Mutating a nanobody against 6-carboxy-5,6,7,8-tetrahydropterin synthase

A tyrosine on a helix offers its broad ring to the binder, in a site otherwise rich in glycines, prolines and charged side chains. It belongs to our target, 6-carboxy-5,6,7,8-tetrahydropterin synthase from Planctomycetota. All structures and binding outcomes here are computed predictions, not measurements.

Target sequence: MYRITVHACFRAEHQLNISGTLEPMHEHDWQVDAAIGGKNLDENGLLFDFNRVKKMLDGAVGGFNDRKLEDCPIFRGKNASAENVAEYIYGTLKPQLPADLRLLYVEVQEAAGCKARYES

Starting nanobody: DVQLVESGGGLVQPGGSLRLSCAASGFTFSNGVMGWFRQAPGKEREFIGTIFVIDGRTWYAVSEKGRFTISRDNSKNTLYLQMNSLRPEDTAVYYCARIVYVPDSGWVEYWGQGTLVTVSS

The predicted pose of the binder on its target:
Amino acid sequence: MYRITVHACFRAEHQLNISGTLEPMHEHDWQVDAAIGGKNLDENGLLFDFNRVKKMLDGAVGGFNDRKLEDCPIFRGKNASAENVAEYIYGTLKPQLPADLRLLYVEVQEAAGCKARYES
Amino acid sequence: DVQLVESGGGLVQPGGSLRLSCAASGFTFSNGVMGWFRQAPGKEREFIGTIFVIDGRTWYAVSEKGRFTISRDNSKNTLYLQMNSLRPEDTAVYYCARIVYVPDSGWVEYWGQGTLVTVSS
């Protein structure tokens, strides 16, 4: 089984609501990794084109850049926690992959050492 | 040609239930996030919730959680909104939408035409 990983980042604010109390608004440089697995390489020895996957990931996060995440429709009714951000990005990427590839996980870091991973 | 066609709206009594449908054509239904919005008279369009079409996971606005359920049938390219315990303040035009971020256009790529739901005695 081969695995490739691609990385994207975006700068965004979020403001969590913890048990009815709004926390202060925080801005982060969010880091995102997506890992894709498969068994078969093409004639050039590649599992999949890194540039293609990178573009898919950039597109998945493109709506977040320079925004407050809670203003995005998809975070209405959910806190924009690193966990929820990871799950959303995973859901957006999964249908874009060829059937013989698997999206293994999406991992999101909102601050140094603070990571959340979504894997199905 | 992309089309989103809502149906199932109408007059319903308070406390009643209604199921809205959204028939989708002209794009790959399984490749996206679909959602429901509504617009009450004199109000801005309000987000209700979304669904990841591929696996059926849903996200709801806090105020609608528990009364409204979003689902889909991939074999029919159809999105559903089940509304229970309806109240007069649920009176609105209901829209389905394909939620895809498009630079300079925002978070909704395509809107349906809308279906009117009226909740009154």
């Amino acid at each position: 089984m081969y695995r490739i990983t691609v990385h994207a980042c975006f700068r965004a604010e979020h403001q969590l609501n913890i048990s009815g109390t709004l926390e202060p608004m925080h801005e982060h440089d969010w880091q995102v990794d997506a890992a894709i697995g498969g068994k078969n390489l093409d004639e050039n020895g590649l599992l999949f084109d890194f540039n293609r996957v990178k573009k898919m990931l950039d597109g998945a996060v493109g709506g977040f850049n320079d925004r407050k995440l809670e203003d995005c429709p998809i975070f209405r009714g959910k806190n924009a926690s690193a966990e929820n951000v990871a799950e959303y990005i995973y859901g957006t990427l999964k249908p874009q992959l060829p059937a013989d590839l698997r999206l293994l996980y999406v991992e999101v870091q909102e601050a140094a050492g603070c990571k959340a991973r979504y894997e199905s | 040609d992309v089309q989103l066609v809502e149906s199932g709206g109408g007059l319903v009594q308070p406390g009643g239930s209604l199921r809205l449908s959204c028939a989708a054509s002209g794009f790959t239904f399984s490749n996206g996030v679909m959602g429901w919005f509504r617009q009450a008279p004199g109000k801005e369009r309000e987000f209700i919730g979304t669904i990841f079409v591929i696996d059926g996971r849903t996200w709801y606005a806090v105020s609608e959680k528990g009364r409204f359920t979003i689902s889909r049938d991939n074999s029919k390219n159809t999105l559903y909104l089940q509304m229970n315990s309806l109240r007069p303040e649920d009176t609105a035009v209901y829209y389905c939408a394909r939620i895809v971020y498009v630079p300079d256009s925002g978070w909704v790529e395509y809107w349906g035409q809308g279906t009117l739901v009226t909740v009154s005695s």

Numbering runs sequentially along each chain, not by an antibody scheme. Every mutation is in the nanobody, and each candidate is compared with the baseline, the best design so far.

Ser105, in CDR3, makes no lasting contact with the target. Will Ser105Arg let the binder engage more strongly?

Prediction: Yes, far more strongly, and this becomes the baseline. Arg105 makes no lasting contact either, but the pose shifts. Binder Val33 now meets target Ile74 and Tyr88, and framework Phe37 meets target Arg76, while binder Phe47 and Trp59 lose some packing. The contacts do not explain why arginine causes this shift.

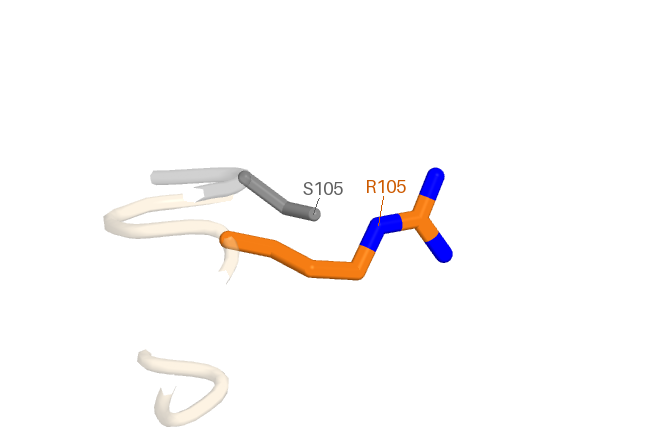
Ser105Arg, with the old side chain gray and the new orange; target residues, blue in other close-ups, are too distant to draw. Only one of the repeated predictions is pictured each time, with dashes for its possible hydrogen bonds; a bond that most other predictions lack is treated as absent in the text.

Ile54, in CDR2, rests against target Lys94 and Pro95. Would you expect Ile54Met to loosen the binder's hold?

Prediction: No, the hold is about unchanged, and the baseline stays. Methionine touches the same residues, so one hydrophobic side chain apparently stands in for another.

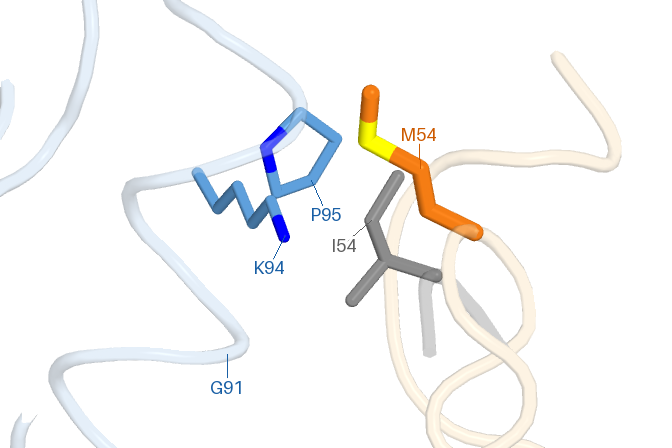
Ile54Met beside target Gly91, Lys94 and Pro95.

CDR1's Asn31 touches target Pro95, and CDR2's Phe52 lies against target Glu87, Tyr88 and Gly91. Do Asn31Arg and Phe52Asn give the target a stronger partner?

Prediction: No, a far weaker one, which cannot be placed reliably. Trading a ring for a small polar amide may strip packing from the helix, but the two mutations cannot be judged separately.

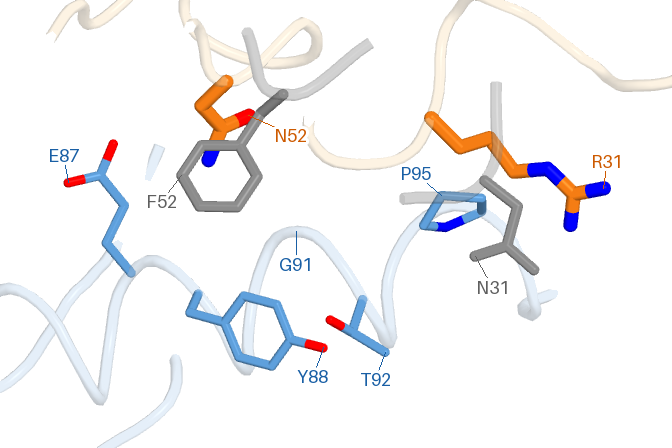
Phe52Asn and Asn31Arg with target Glu87, Tyr88, Gly91, Thr92 and Pro95.

Arg57, in CDR2, forms a salt bridge with target Glu87 and a hydrogen bond to target Tyr118, packing against both. Would Arg57Ala make a stronger or a weaker candidate?

Prediction: Much weaker, it seems. Alanine only grazes Glu87, and binder Ile54 loses target Lys94. The site probably needs arginine's reach and positive charge.

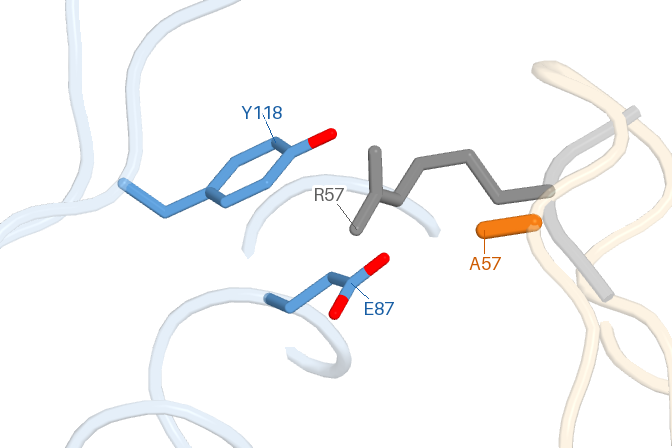
Arg57Ala with target Glu87 and Tyr118.

In CDR2, Phe52 covers target Glu87, Tyr88 and Gly91, while Ile54 meets target Lys94 and Pro95. What are Phe52Met and Ile54Met together likely to do to binding?

Prediction: Likely enhance it, and both are carried forward. Met52 keeps Tyr88 and Gly91, while Met54 adds target Tyr90 and Gly91. Binder Ser30 reaches Pro95, and binder Asp55 hydrogen-bonds to target Tyr118 as Arg57 loses its packing there, though Asp55 also nears the like-charged Glu87. Since Ile54Met alone was neutral, the flexible Met52 may let the loop settle along the helix.

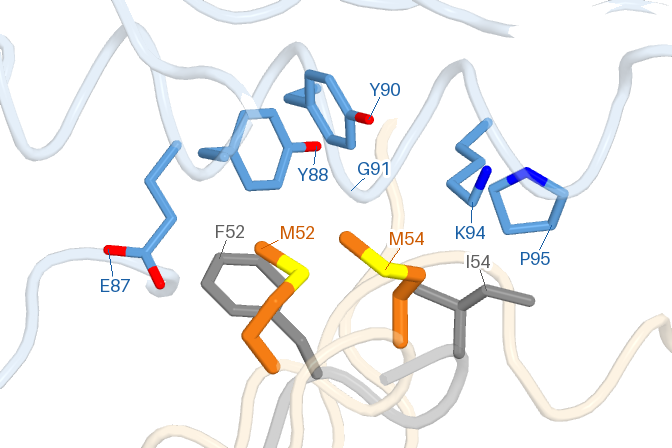
Phe52Met and Ile54Met with target Glu87, Tyr88, Tyr90, Gly91, Lys94 and Pro95.

CDR1's Thr28 just brushes target Pro95, and CDR3's Ile99 sits against target Pro73 and Ile74. Will Thr28Tyr with Ile99Leu let the binder engage more strongly?

Prediction: No, far less strongly. Tyr28 packs against Pro95, but Leu99 loses Ile74. That lost hydrophobic contact may matter, although either mutation could be responsible.

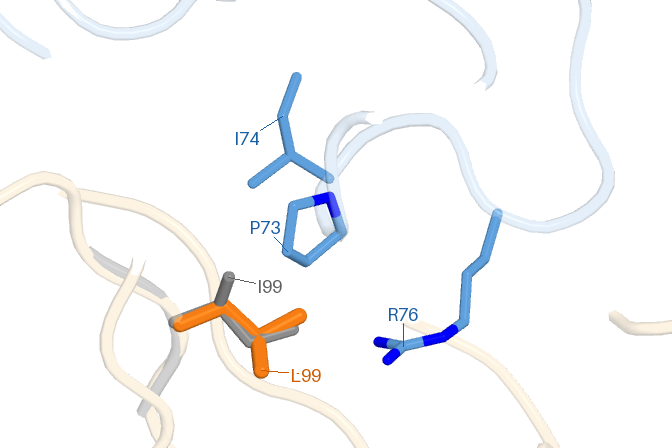
Ile99Leu with target Pro73, Ile74 and Arg76.

Tyr101, in CDR3, lies over target Gly62 and Gly63 and hydrogen-bonds to the Gly62 backbone. Would you expect Tyr101Phe to loosen the hold?

Prediction: Yes, it loosens greatly, and the pose becomes uncertain. Only the hydroxyl is removed, which suggests that its hydrogen bond anchors the ring.

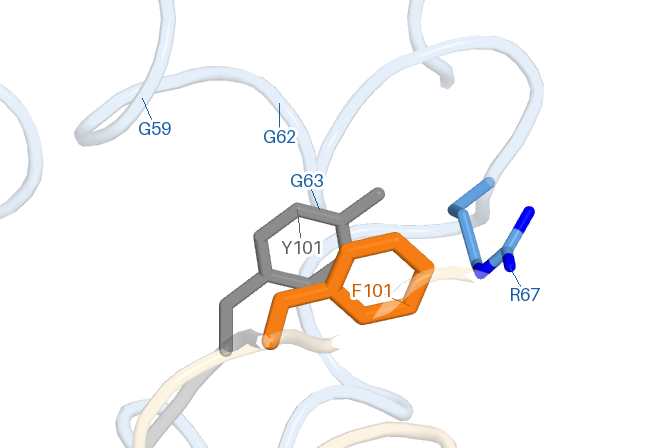
Tyr101Phe with target Gly59, Gly62, Gly63 and Arg67.

Return to Ile99, the CDR3 residue against target Pro73 and Ile74. Does Ile99Ala give the target a stronger partner than the baseline?

Prediction: No, a weaker one. Alanine keeps Pro73 but loses Ile74, probably because a methyl group is too short to span this hydrophobic patch.

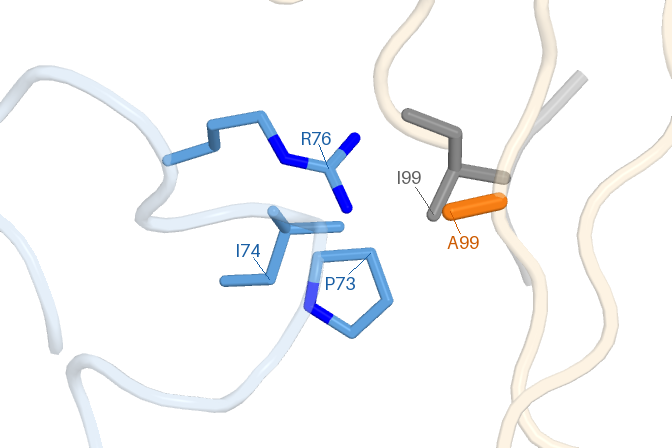
Ile99Ala with target Pro73, Ile74 and Arg76.

Asn31, in CDR1, leans on target Pro95. What is Asn31Ala likely to do to binding?

Prediction: Likely enhance it, and Ala31 joins the baseline. The Pro95 contact remains, and the neighbouring binder Gly32 gains a backbone-to-backbone hydrogen bond with target Gly91. A small nonpolar side chain plausibly suits the proline and lets the main chains approach.

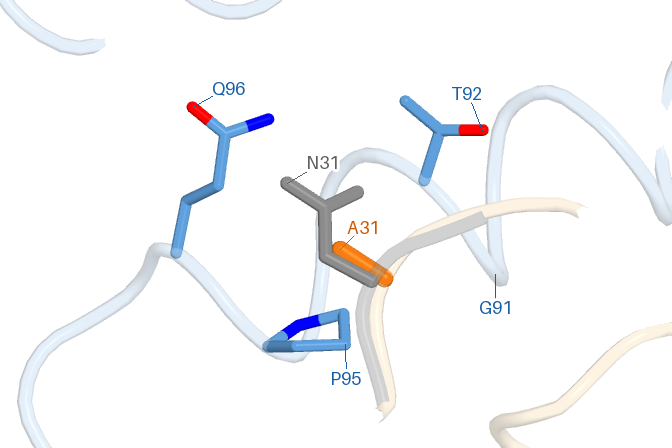
Asn31Ala with target Gly91, Thr92, Pro95 and Gln96.

CDR2's Met54 spans target Tyr90, Gly91, Lys94 and Pro95, and CDR3's Ile99 touches target Pro73 and Ile74. Would Met54Val with Ile99Gly make a stronger or a weaker candidate?

Prediction: Far weaker, it seems, with no dependable pose. Shortening both side chains probably removes packing from two patches at once, though we cannot divide the blame.

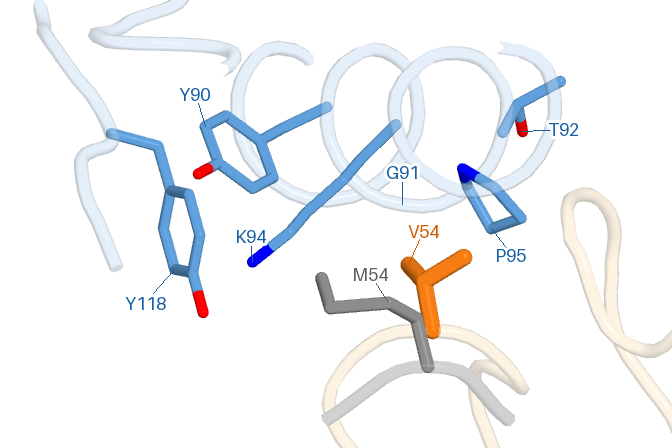
Met54Val, laid onto the earlier design's pose, with target Tyr90, Gly91, Lys94 and Pro95.

Recall that CDR3's Tyr101 covers target Gly62 and Gly63 and bonds to the backbone there. Will Tyr101Arg let the binder engage more strongly?

Prediction: No, far less strongly, and no convincing arrangement emerges. Arginine can donate hydrogen bonds and phenylalanine has a ring, yet neither substitutes, so this spot appears to want ring and hydroxyl together.

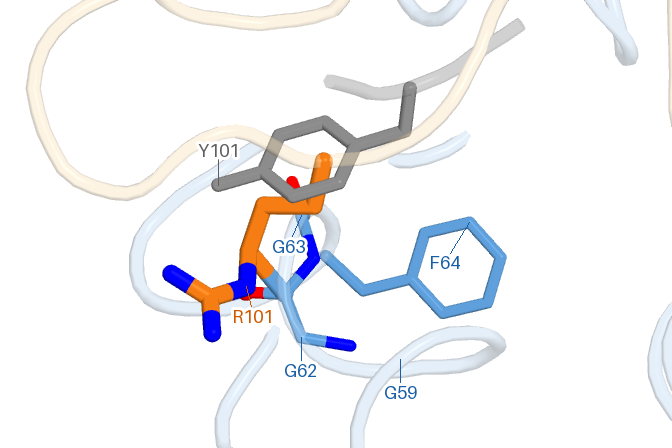
Tyr101Arg with target Gly59, Gly62, Gly63 and Phe64.

Trp107, in CDR3, nestles among target Gly63, Phe64, Cys72, Pro73 and Ile74, hydrogen-bonding to the Gly63 backbone. Would you expect Trp107Asp to loosen the hold?

Prediction: Yes, it loosens sharply, leaving the binder's placement in doubt. A small, charged carboxylate presumably cannot replace the indole's broad nonpolar surface or its hydrogen-bond donor.

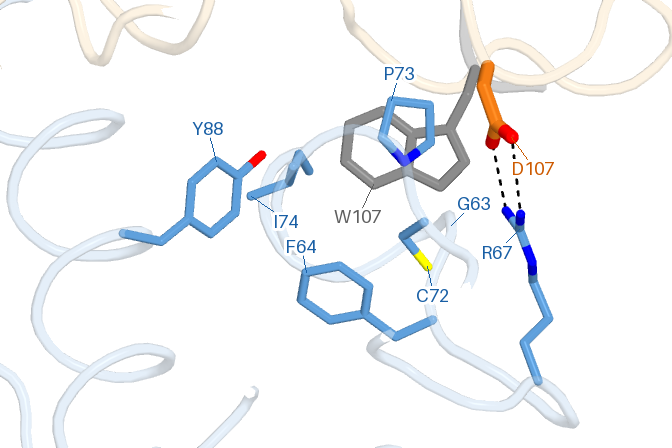
Trp107Asp with target Gly63, Phe64, Cys72, Pro73 and Ile74.

In CDR3, Ile99 contacts target Pro73 and Ile74, and Glu109 forms a salt bridge with target Arg76. Do Ile99Leu and Glu109Tyr give the target a stronger partner?

Prediction: No, a much weaker one. Leu99 keeps both contacts this time, while Tyr109 gives up the salt bridge and touches Pro73. Binder Phe37 loses Arg76, and binder Ser30 loses target Pro95. The broken charge pair is a plausible cause, but neither mutation is tested alone.

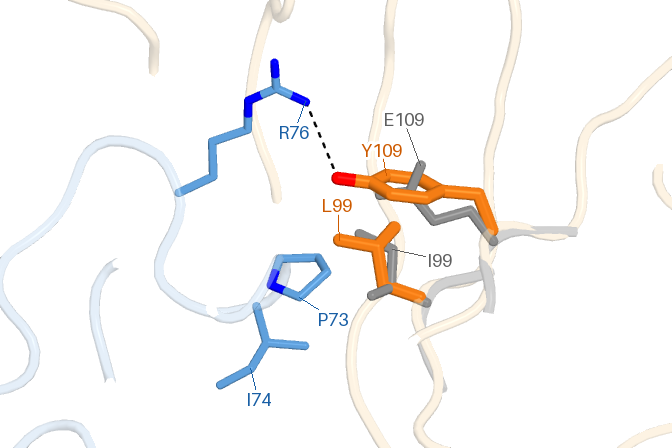
Ile99Leu and Glu109Tyr with target Pro73, Ile74 and Arg76.

Met52, in CDR2, fits against target Tyr88 and Gly91. What is Met52Tyr likely to do to binding?

Prediction: Likely diminish it. Tyrosine touches target Lys78, Glu87 and Tyr88 but leaves Gly91. Binder Gly32 loses its backbone bond, and Ser30 its contact with target Pro95. The rigid ring may hold CDR1 away from the helix.

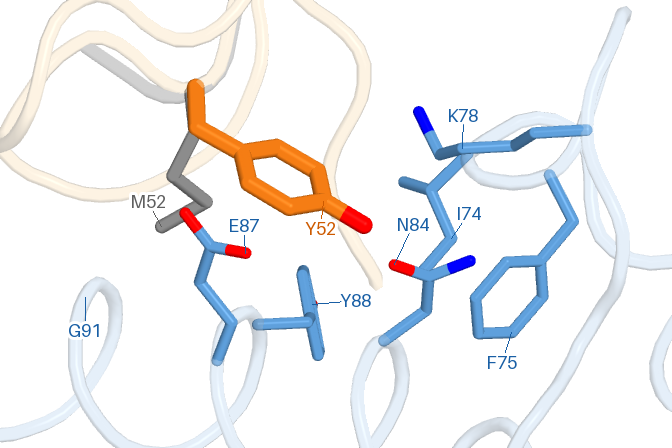
Met52Tyr with target Lys78, Glu87, Tyr88 and Gly91.

Asp55, in CDR2, hydrogen-bonds to target Tyr118 and sits near the negative charge of target Glu87. Would Asp55Ser make a stronger or a weaker candidate?

Prediction: Neither; it seems equivalent, so Asp55 stays. Serine hydrogen-bonds to Glu87, binder Thr50 bonds to target Lys78, and binder Met52 trades target Gly91 for Glu87. The Tyr118 bond goes, as do the contacts of binder Ser30 and Gly32. Gains and losses may simply cancel.

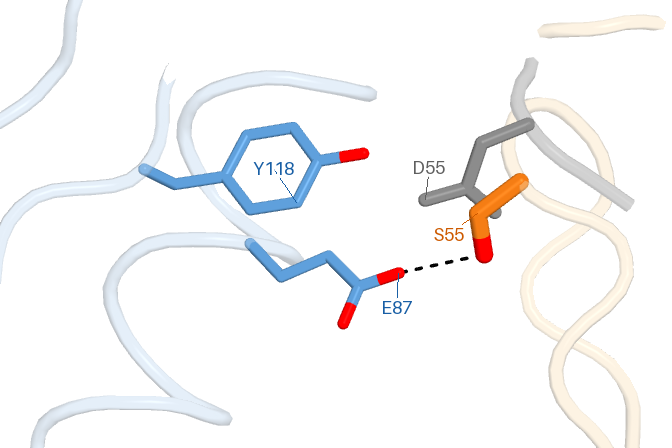
Asp55Ser with target Glu87 and Tyr118.

Gly32, in CDR1, bonds through its backbone to that of target Gly91. Will Gly32Leu let the binder engage more strongly?

Prediction: No, far less strongly, and the modelled pose is unreliable. With the main chains so close, there is probably no room for leucine.

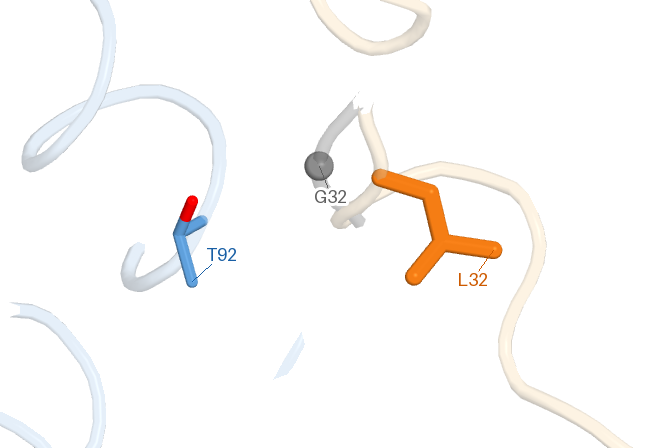
Gly32Leu, laid onto the earlier design's pose, with target Thr92.

Take the same glycine, with its backbone bond to target Gly91. Would you expect Gly32Asn to loosen the hold?

Prediction: Yes, it loosens. Asn32 finds no stable contact, and binder Ser30 loses target Pro95. CDR2 rearranges, with Val53 meeting target Tyr88 and Gly91 while Met52 slides from Gly91 to target Glu87. A polar side chain, too, seems to prevent the close approach that glycine allows.

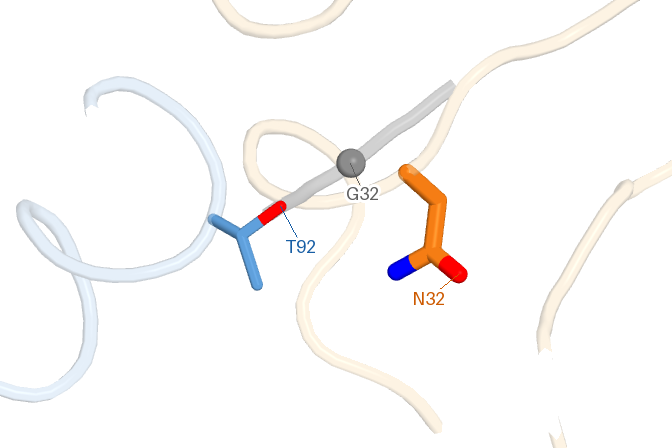
Gly32Asn with target Thr92.

The best design overall carries Asn31Ala, Phe52Met, Ile54Met and Ser105Arg. It is predicted to bind far better than the start, and its interface is modelled with confidence.

Final nanobody: DVQLVESGGGLVQPGGSLRLSCAASGFTFSAGVMGWFRQAPGKEREFIGTIMVMDGRTWYAVSEKGRFTISRDNSKNTLYLQMNSLRPEDTAVYYCARIVYVPDRGWVEYWGQGTLVTVSS

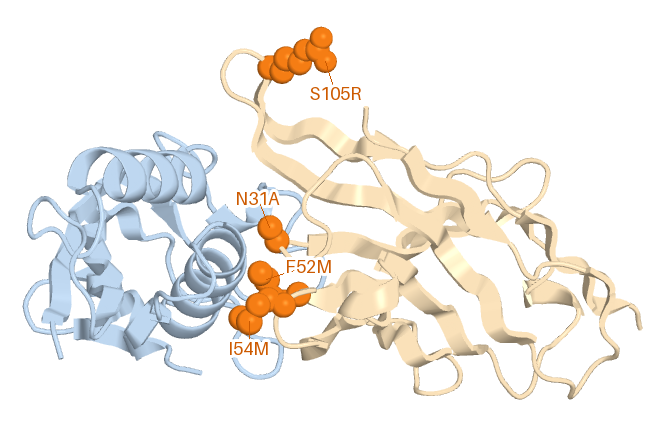
The final complex, with the target pale blue, the binder pale orange and the side chains that differ from the start as orange spheres.

So what does this target want? Along its helix from Glu87 to Pro95, the predictions favor small binder residues in CDR1, Ala31 and Gly32, and flexible hydrophobic methionines together at 52 and 54. Against the target's Gly62, Gly63, Pro73 and Ile74, they favor the hydrophobic reach of binder Ile99 and the aromatic Tyr101 and Trp107, each donating a hydrogen bond to target backbone. They also favor complementary charges: binder Arg57 with target Glu87 and, less certainly, binder Glu109 with target Arg76. Arg105 appears to help indirectly, and position 55 tolerates serine.

The predictions argue against adding a side chain at binder position 32, placing tyrosine at 52, trimming 57 or 99 to alanine, or giving up the hydrogen-bonding rings at 101 and 107.